Researcher: Which surface of the target does this minibinder cover?

Modeller: It follows an exposed strand edge, crosses the neighboring loops and rests against a helix of a hydroxyacylglutathione hydrolase family protein from Bacillota. All structures and binding effects here come from models, and none is an experimental result.

Researcher: The target sequence is: MMEINPVKAFSDNYIWVMEEGAEAVIVDPGEAGDVLAYLDKKALNLTAILLTHKHDDHIGGVRKILEKYPETPIFGPVETTDLATQVVKEGDTFNLFGKEVKVFKTAGHTEEHISFLIEDVLFSGDALFSGGCGRVFTGDYQAQYDALQKFNQL

The starting binder is: LRMGKVDTDDLRKETLKVLKRKKVKPDKPKIGIYGSKINPEYDKLFPGISAKTMARLVIEAMEELQKRQ

Backbone model:
Amino acid sequence: MMEINPVKAFSDNYIWVMEEGAEAVIVDPGEAGDVLAYLDKKALNLTAILLTHKHDDHIGGVRKILEKYPETPIFGPVETTDLATQVVKEGDTFNLFGKEVKVFKTAGHTEEHISFLIEDVLFSGDALFSGGCGRVFTGDYQAQYDALQKFNQL
Amino acid sequence: LRMGKVDTDDLRKETLKVLKRKKVKPDKPKIGIYGSKINPEYDKLFPGISAKTMARLVIEAMEELQKRQ
């Protein structure tokens, strides 16, 4: 059974850890230390990293994590191409844990922000979270609104 | 309809007002939201809200704030 557990980073971020058996996928690891400690403590093998967008507080731990897990596939939007081994875009699908992941472009916060849907789990990054959404650094408030309408149709 | 600038702090506050006014309850098995920001006030009050319901509340808040401009 797939479990989703948070690891805190910085003052106000979640790094999501998706776990099944001894395998783990992590989402938006802005720092490396606590999530690496989490993986070690639970004897989990990292099998993928998911990136929703390019901001440092979502990607900043990736290179350090790769020192321990150098072959880890990294799925991310075009704005993360420096790190992503698998660049994904609106409408793309791939498999994690034998389950289909669907990719949605959910721009506004950044130009190429994406969200990942797997079963009943939406990793929405800073496009949507409890009580709101992130700043619209792009200035494109229509894009933000359109992203929310995609979520509203799920 | 075109969306103009919406201040993020105003949006968060308005979304909480909309959520409380509508007395939104946790959805039954629906798509759960796993966003990247910790919001302790919200996480305590309304655990288990679906992505669709949260999005609708934020949309309503955006539209309300837009009307005030």

What happens with I33T, in the binder's strand?

Modeller: It is predicted to be tolerated, with no real change. Threonine, like isoleucine, branches near the backbone and still touches target L128. The starting binder remains the current lead.

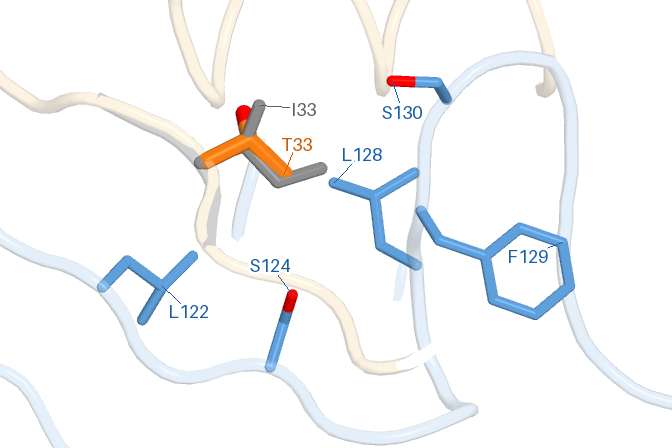
I33T near target L128, F129 and S130, with the old side chain gray, the new one orange and target residues blue. Only one of the repeated predictions is pictured each time, with dashes for its possible hydrogen bonds; only those that persist from model to model count as bonds in the text.

Researcher: And K5N+K28S+G32L+M54T?

Modeller: Predicted binding is far weaker. Binder N5 adds a hydrogen bond to target Y141, position 28 has no lasting contact either way, and L32 preserves the backbone pairing with target D120 and L122. In the third helix, T54 keeps target L128 but loses S130 and G131. No single mutation can be blamed.

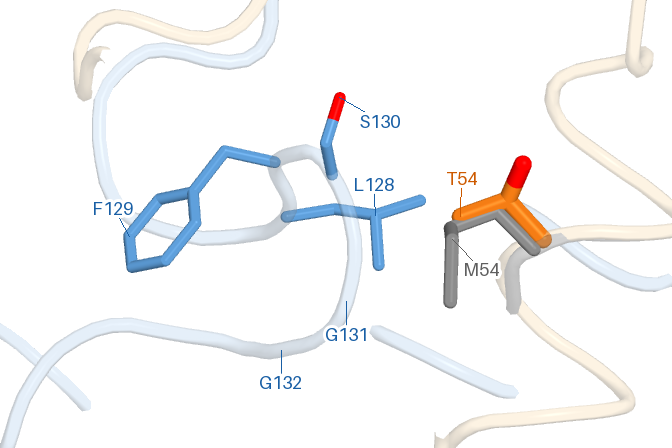
M54T beside target L128, S130 and G131.

Researcher: What about I38K, in the loop after the strand?

Modeller: It ranks about level and is not kept. Lysine retains the backbone hydrogen bond to target D12 and contact with Y14, but sits near the like charge of target K8. Binder K37 trades its salt bridge with target D12 for one with D126, so gains and losses may cancel.

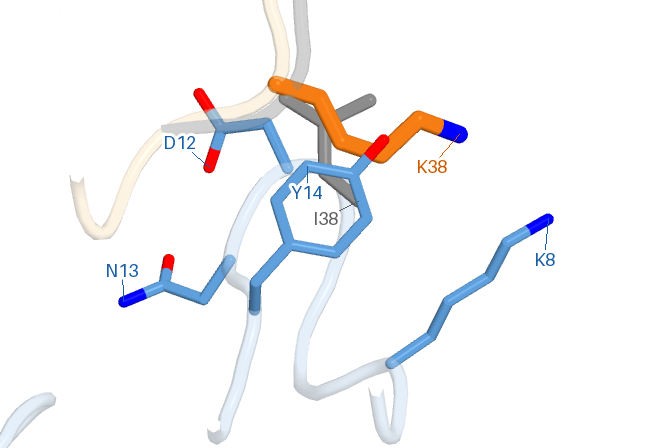
I38K among target K8, D12, N13 and Y14.

Researcher: How does A55L fare in the third helix?

Modeller: The calculation disfavors it. Alanine touches target F151 and N152, and leucine also reaches L128 and L148. However, binder I31 loses target L117 and L154, suggesting that the extra bulk displaces nearby packing.

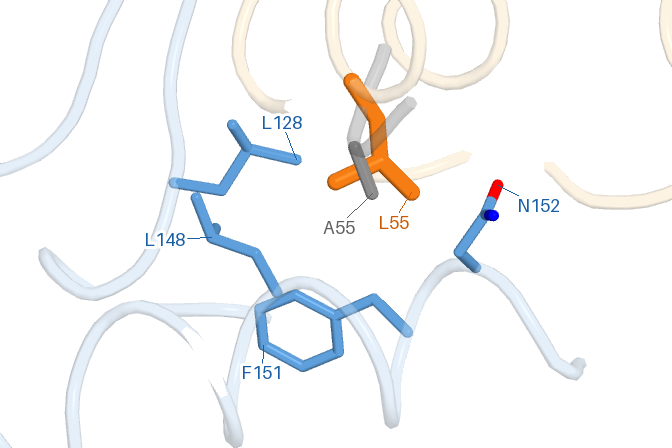
A55L with target L128, L148, F151 and N152.

Researcher: And V6I, in the N-terminal loop?

Modeller: It ranks better and becomes the current lead. Valine only grazes target Y141, whereas isoleucine lies against it. The added carbon plausibly covers more of the aromatic ring.

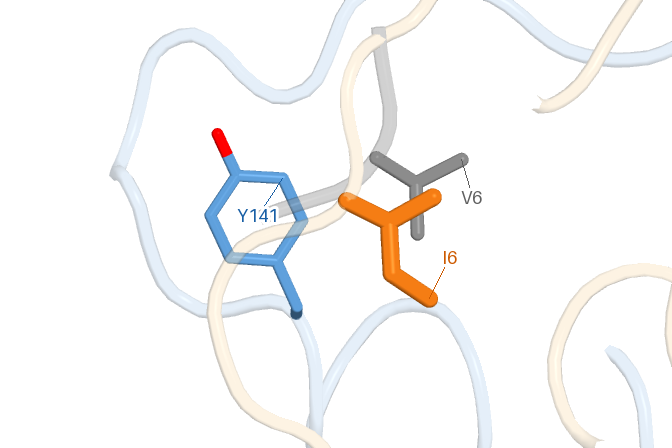
V6I next to target Y141.

Researcher: What does I33Y do on that background?

Modeller: Predicted binding is stronger, so it joins V6I in the current lead. Tyrosine keeps isoleucine's contacts with target L128 and F129 and reaches S130 with a hydrogen bond. A ring tipped with a hydroxyl seems to suit this partly polar patch. Binder T15 also gains a hydrogen bond to the backbone of target G131, though binder K37 loses its salt bridge to target D57.

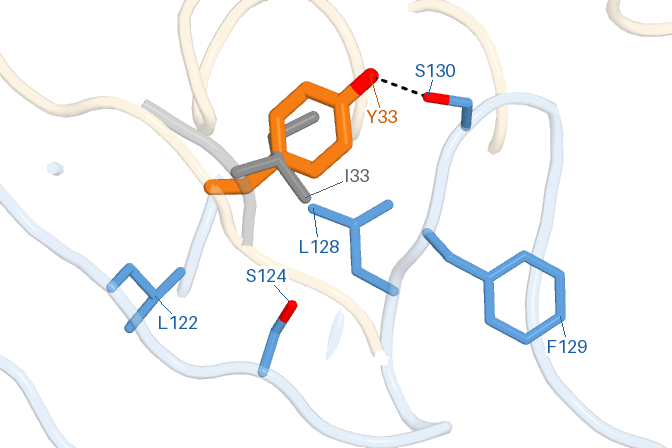
I33Y alongside target L128, F129 and S130.

Researcher: What about T15L, in the first helix?

Modeller: It is predicted to be damaging. Leucine still touches target G131 but cannot replace threonine's hydrogen bond to that backbone, which probably explains the decline.

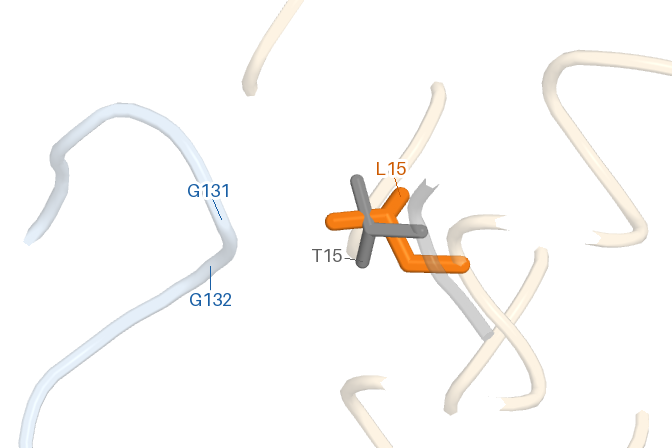
T15L facing target G131 and G132.

Researcher: And I6M?

Modeller: This design ranks worse. Methionine rests on target Y141, while isoleucine's contact looks marginal in this comparison, so the contacts do not explain the result. The current lead keeps isoleucine.

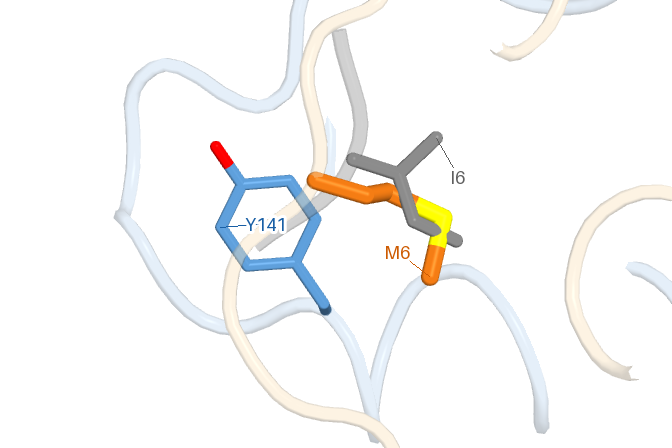
I6M beside target Y141.

Researcher: Does G4K, in the same loop, matter?

Modeller: Predicted binding is essentially unchanged. Glycine and lysine both merely brush target Y141, so the charge has no evident partner. Glycine stays.

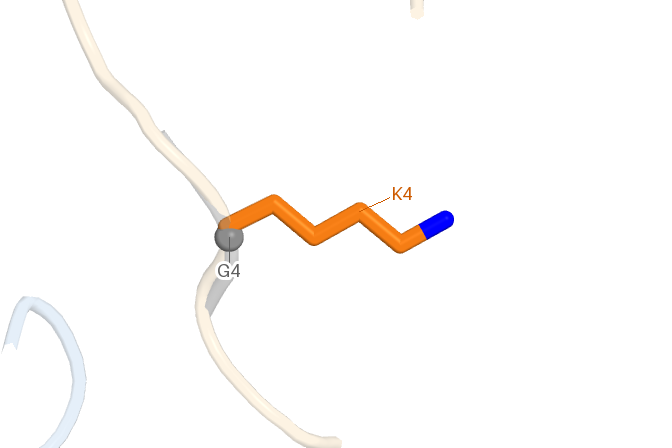
G4K, with no target residue close enough to draw.

Researcher: How about I59M, in the third helix?

Modeller: It is predicted to be tolerated, without a gain, and is not adopted. Both side chains meet target Y145, L148, Q149 and N152, so either hydrophobic shape appears to serve.

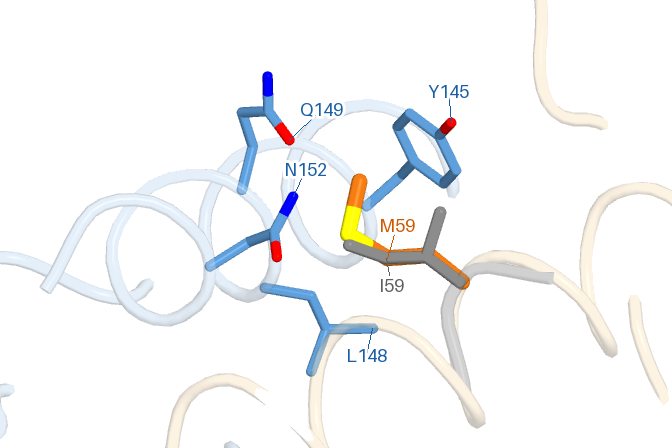
I59M against target Y145, L148, Q149 and N152.

Researcher: And A51W, earlier in that helix?

Modeller: It is disfavored by the calculation. Alanine has little contact, while tryptophan lies against target L122, F151 and L154 and hydrogen-bonds to the D120 backbone. But binder T15 loses its bond to target G131, and binder I31 loses target L117. The large ring may shift the binder at a net cost.

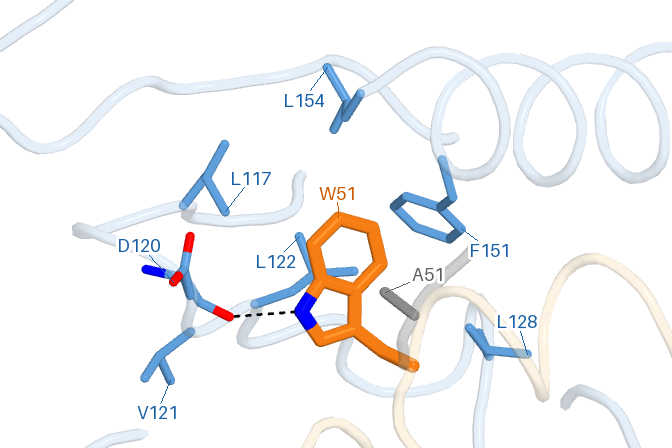
A51W near target D120, L122, F151 and L154.

Researcher: What comes of I38P+P47A+I49F+M54I?

Modeller: The combination is predicted to be advantageous, and all of it enters the current lead. Binder P38 keeps target N13 and Y14 but loses K8 and the backbone bond to D12. Binder I54 keeps target L128 and drops S130, while loop positions 47 and 49 stay without stable target contacts. Elsewhere, binder R12 gains a bond to the backbone of target S130, and binder K37 regains its salt bridge to target D57. Proline might stiffen the loop, but no mutation's contribution is isolated.

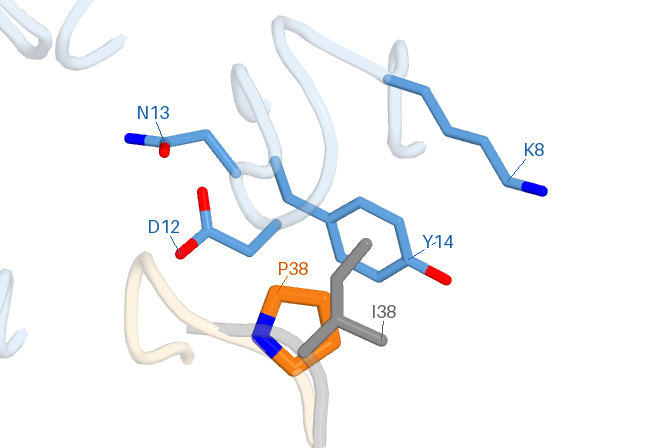
I38P near target D12, N13 and Y14.

Researcher: And I59D?

Modeller: Predicted binding drops sharply. Aspartate still touches target Y145 and L148 but loses Q149 and N152, and binder M3 loses target Q142 and Y145. Since isoleucine and methionine both fit, the likely problem is a short, charged group on a site suited to hydrophobic packing.

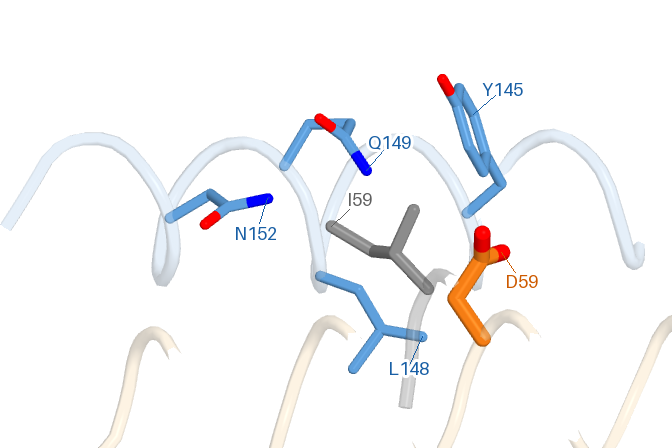
I59D with target Y145, L148, Q149 and N152.

Researcher: What about R2V+K5F+I6V+A55K?

Modeller: It ranks far worse, and the model cannot place the binder reliably. In the current lead, binder R2 skims target Q142, binder K5 and I6 touch target Y141, and binder A55 meets target F151 and N152. Reversing V6I and crowding position 55 could both hurt, but there are no dependable new contacts to check.

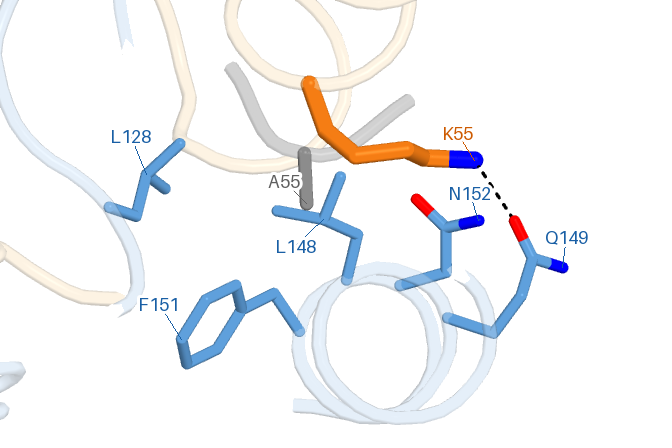
A55K near target L148, F151 and N152.

Researcher: And G4E?

Modeller: It makes no appreciable predicted difference and is not kept. Glutamate, like glycine, hardly meets target Y141. With either charge tolerated, this position seems peripheral.

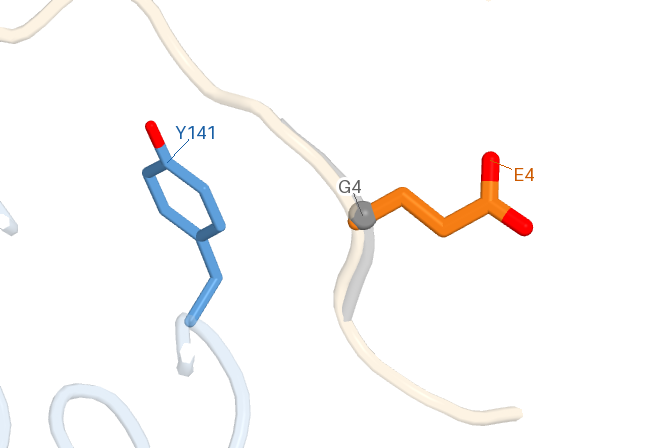
G4E near target Y141.

Researcher: How does T15W+Y42W+F46Q+I54E do?

Modeller: The calculation strongly disfavors it. Binder W15 touches target G131 without threonine's hydrogen bond. In the second helix, W42 turns a faint contact into packing against target S130 and G131, while Q46 loses G131 and hydrogen-bonds to S130. Binder E54 bonds to the backbone of target G131 but brings a charge beside L128. That charge and the lost threonine are plausible costs, though the effects cannot be separated.

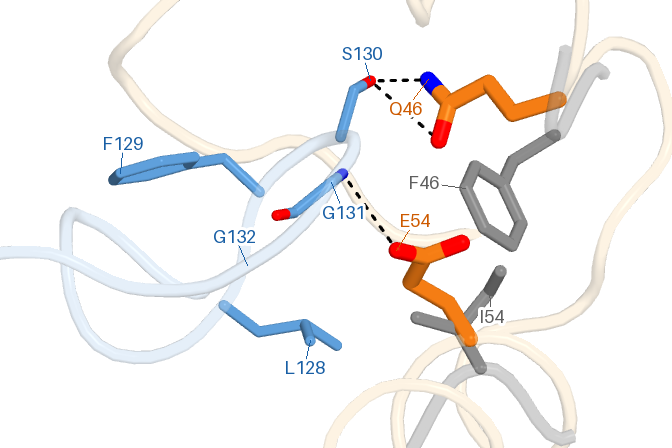
I54E and F46Q around target L128, S130 and G131.

Researcher: And D43S, in the second helix?

Modeller: Predicted binding is weaker, so aspartate stays. Both residues hydrogen-bond to target S130, and the charged acceptor may do so more effectively. Binder I6 also loses target Y141, and binder P38 loses target N13, so the cause is uncertain.

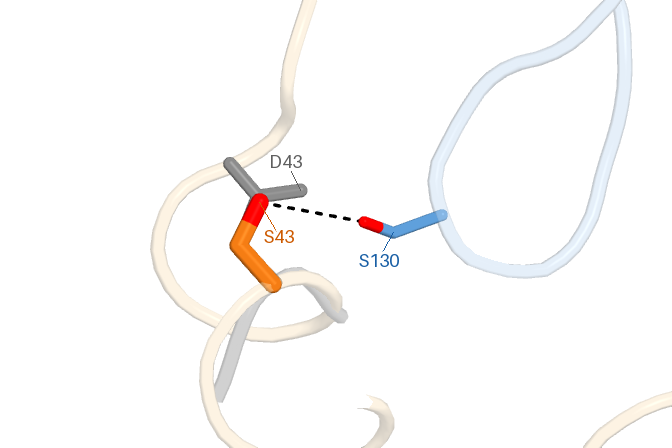
D43S beside target S130.

Researcher: Which design is best overall?

Modeller: The one carrying V6I+I33Y+I38P+P47A+I49F+M54I. It ranks far better than the start, and its predicted interface is confident.

Its sequence is: LRMGKIDTDDLRKETLKVLKRKKVKPDKPKIGYYGSKPNPEYDKLFAGFSAKTIARLVIEAMEELQKRQ

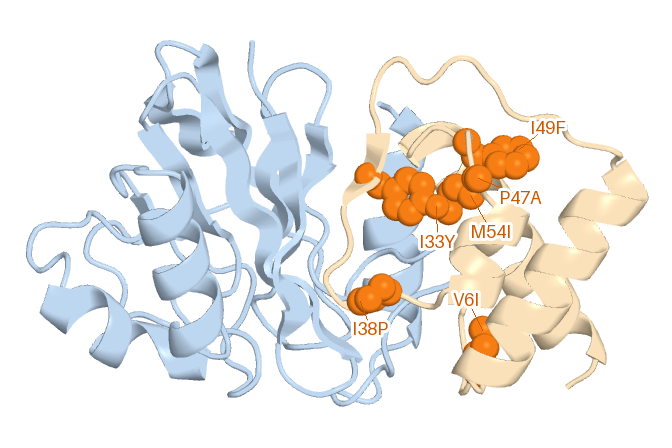
The final complex, with the target pale blue, the binder pale orange and side chains changed from the start as orange spheres.

Researcher: What does this target want from a binder?

Modeller: The predictions favor a strand whose backbone pairs with target D120, L122 and S124 through binder G32 and Y34, followed by S36 bonding to target D28 and K37 meeting target D57 and D126. Of these binder positions, only 32 is varied, and never alone, so their importance is inferred from the structure.

Along the target loop from L128 to G131, the predictions favor packing combined with hydrogen bonding: tyrosine at binder position 33, threonine at 15 and aspartate at 43. On the target helix, they favor isoleucine at binder position 6 near Y141, and isoleucine or methionine at 59, with binder M3, V58 and M62 adding hydrophobic cover.

They argue against charge at binder position 59, losing the hydroxyl at 15, and bulk at 51 or 55, where added contacts come with losses elsewhere in the interface.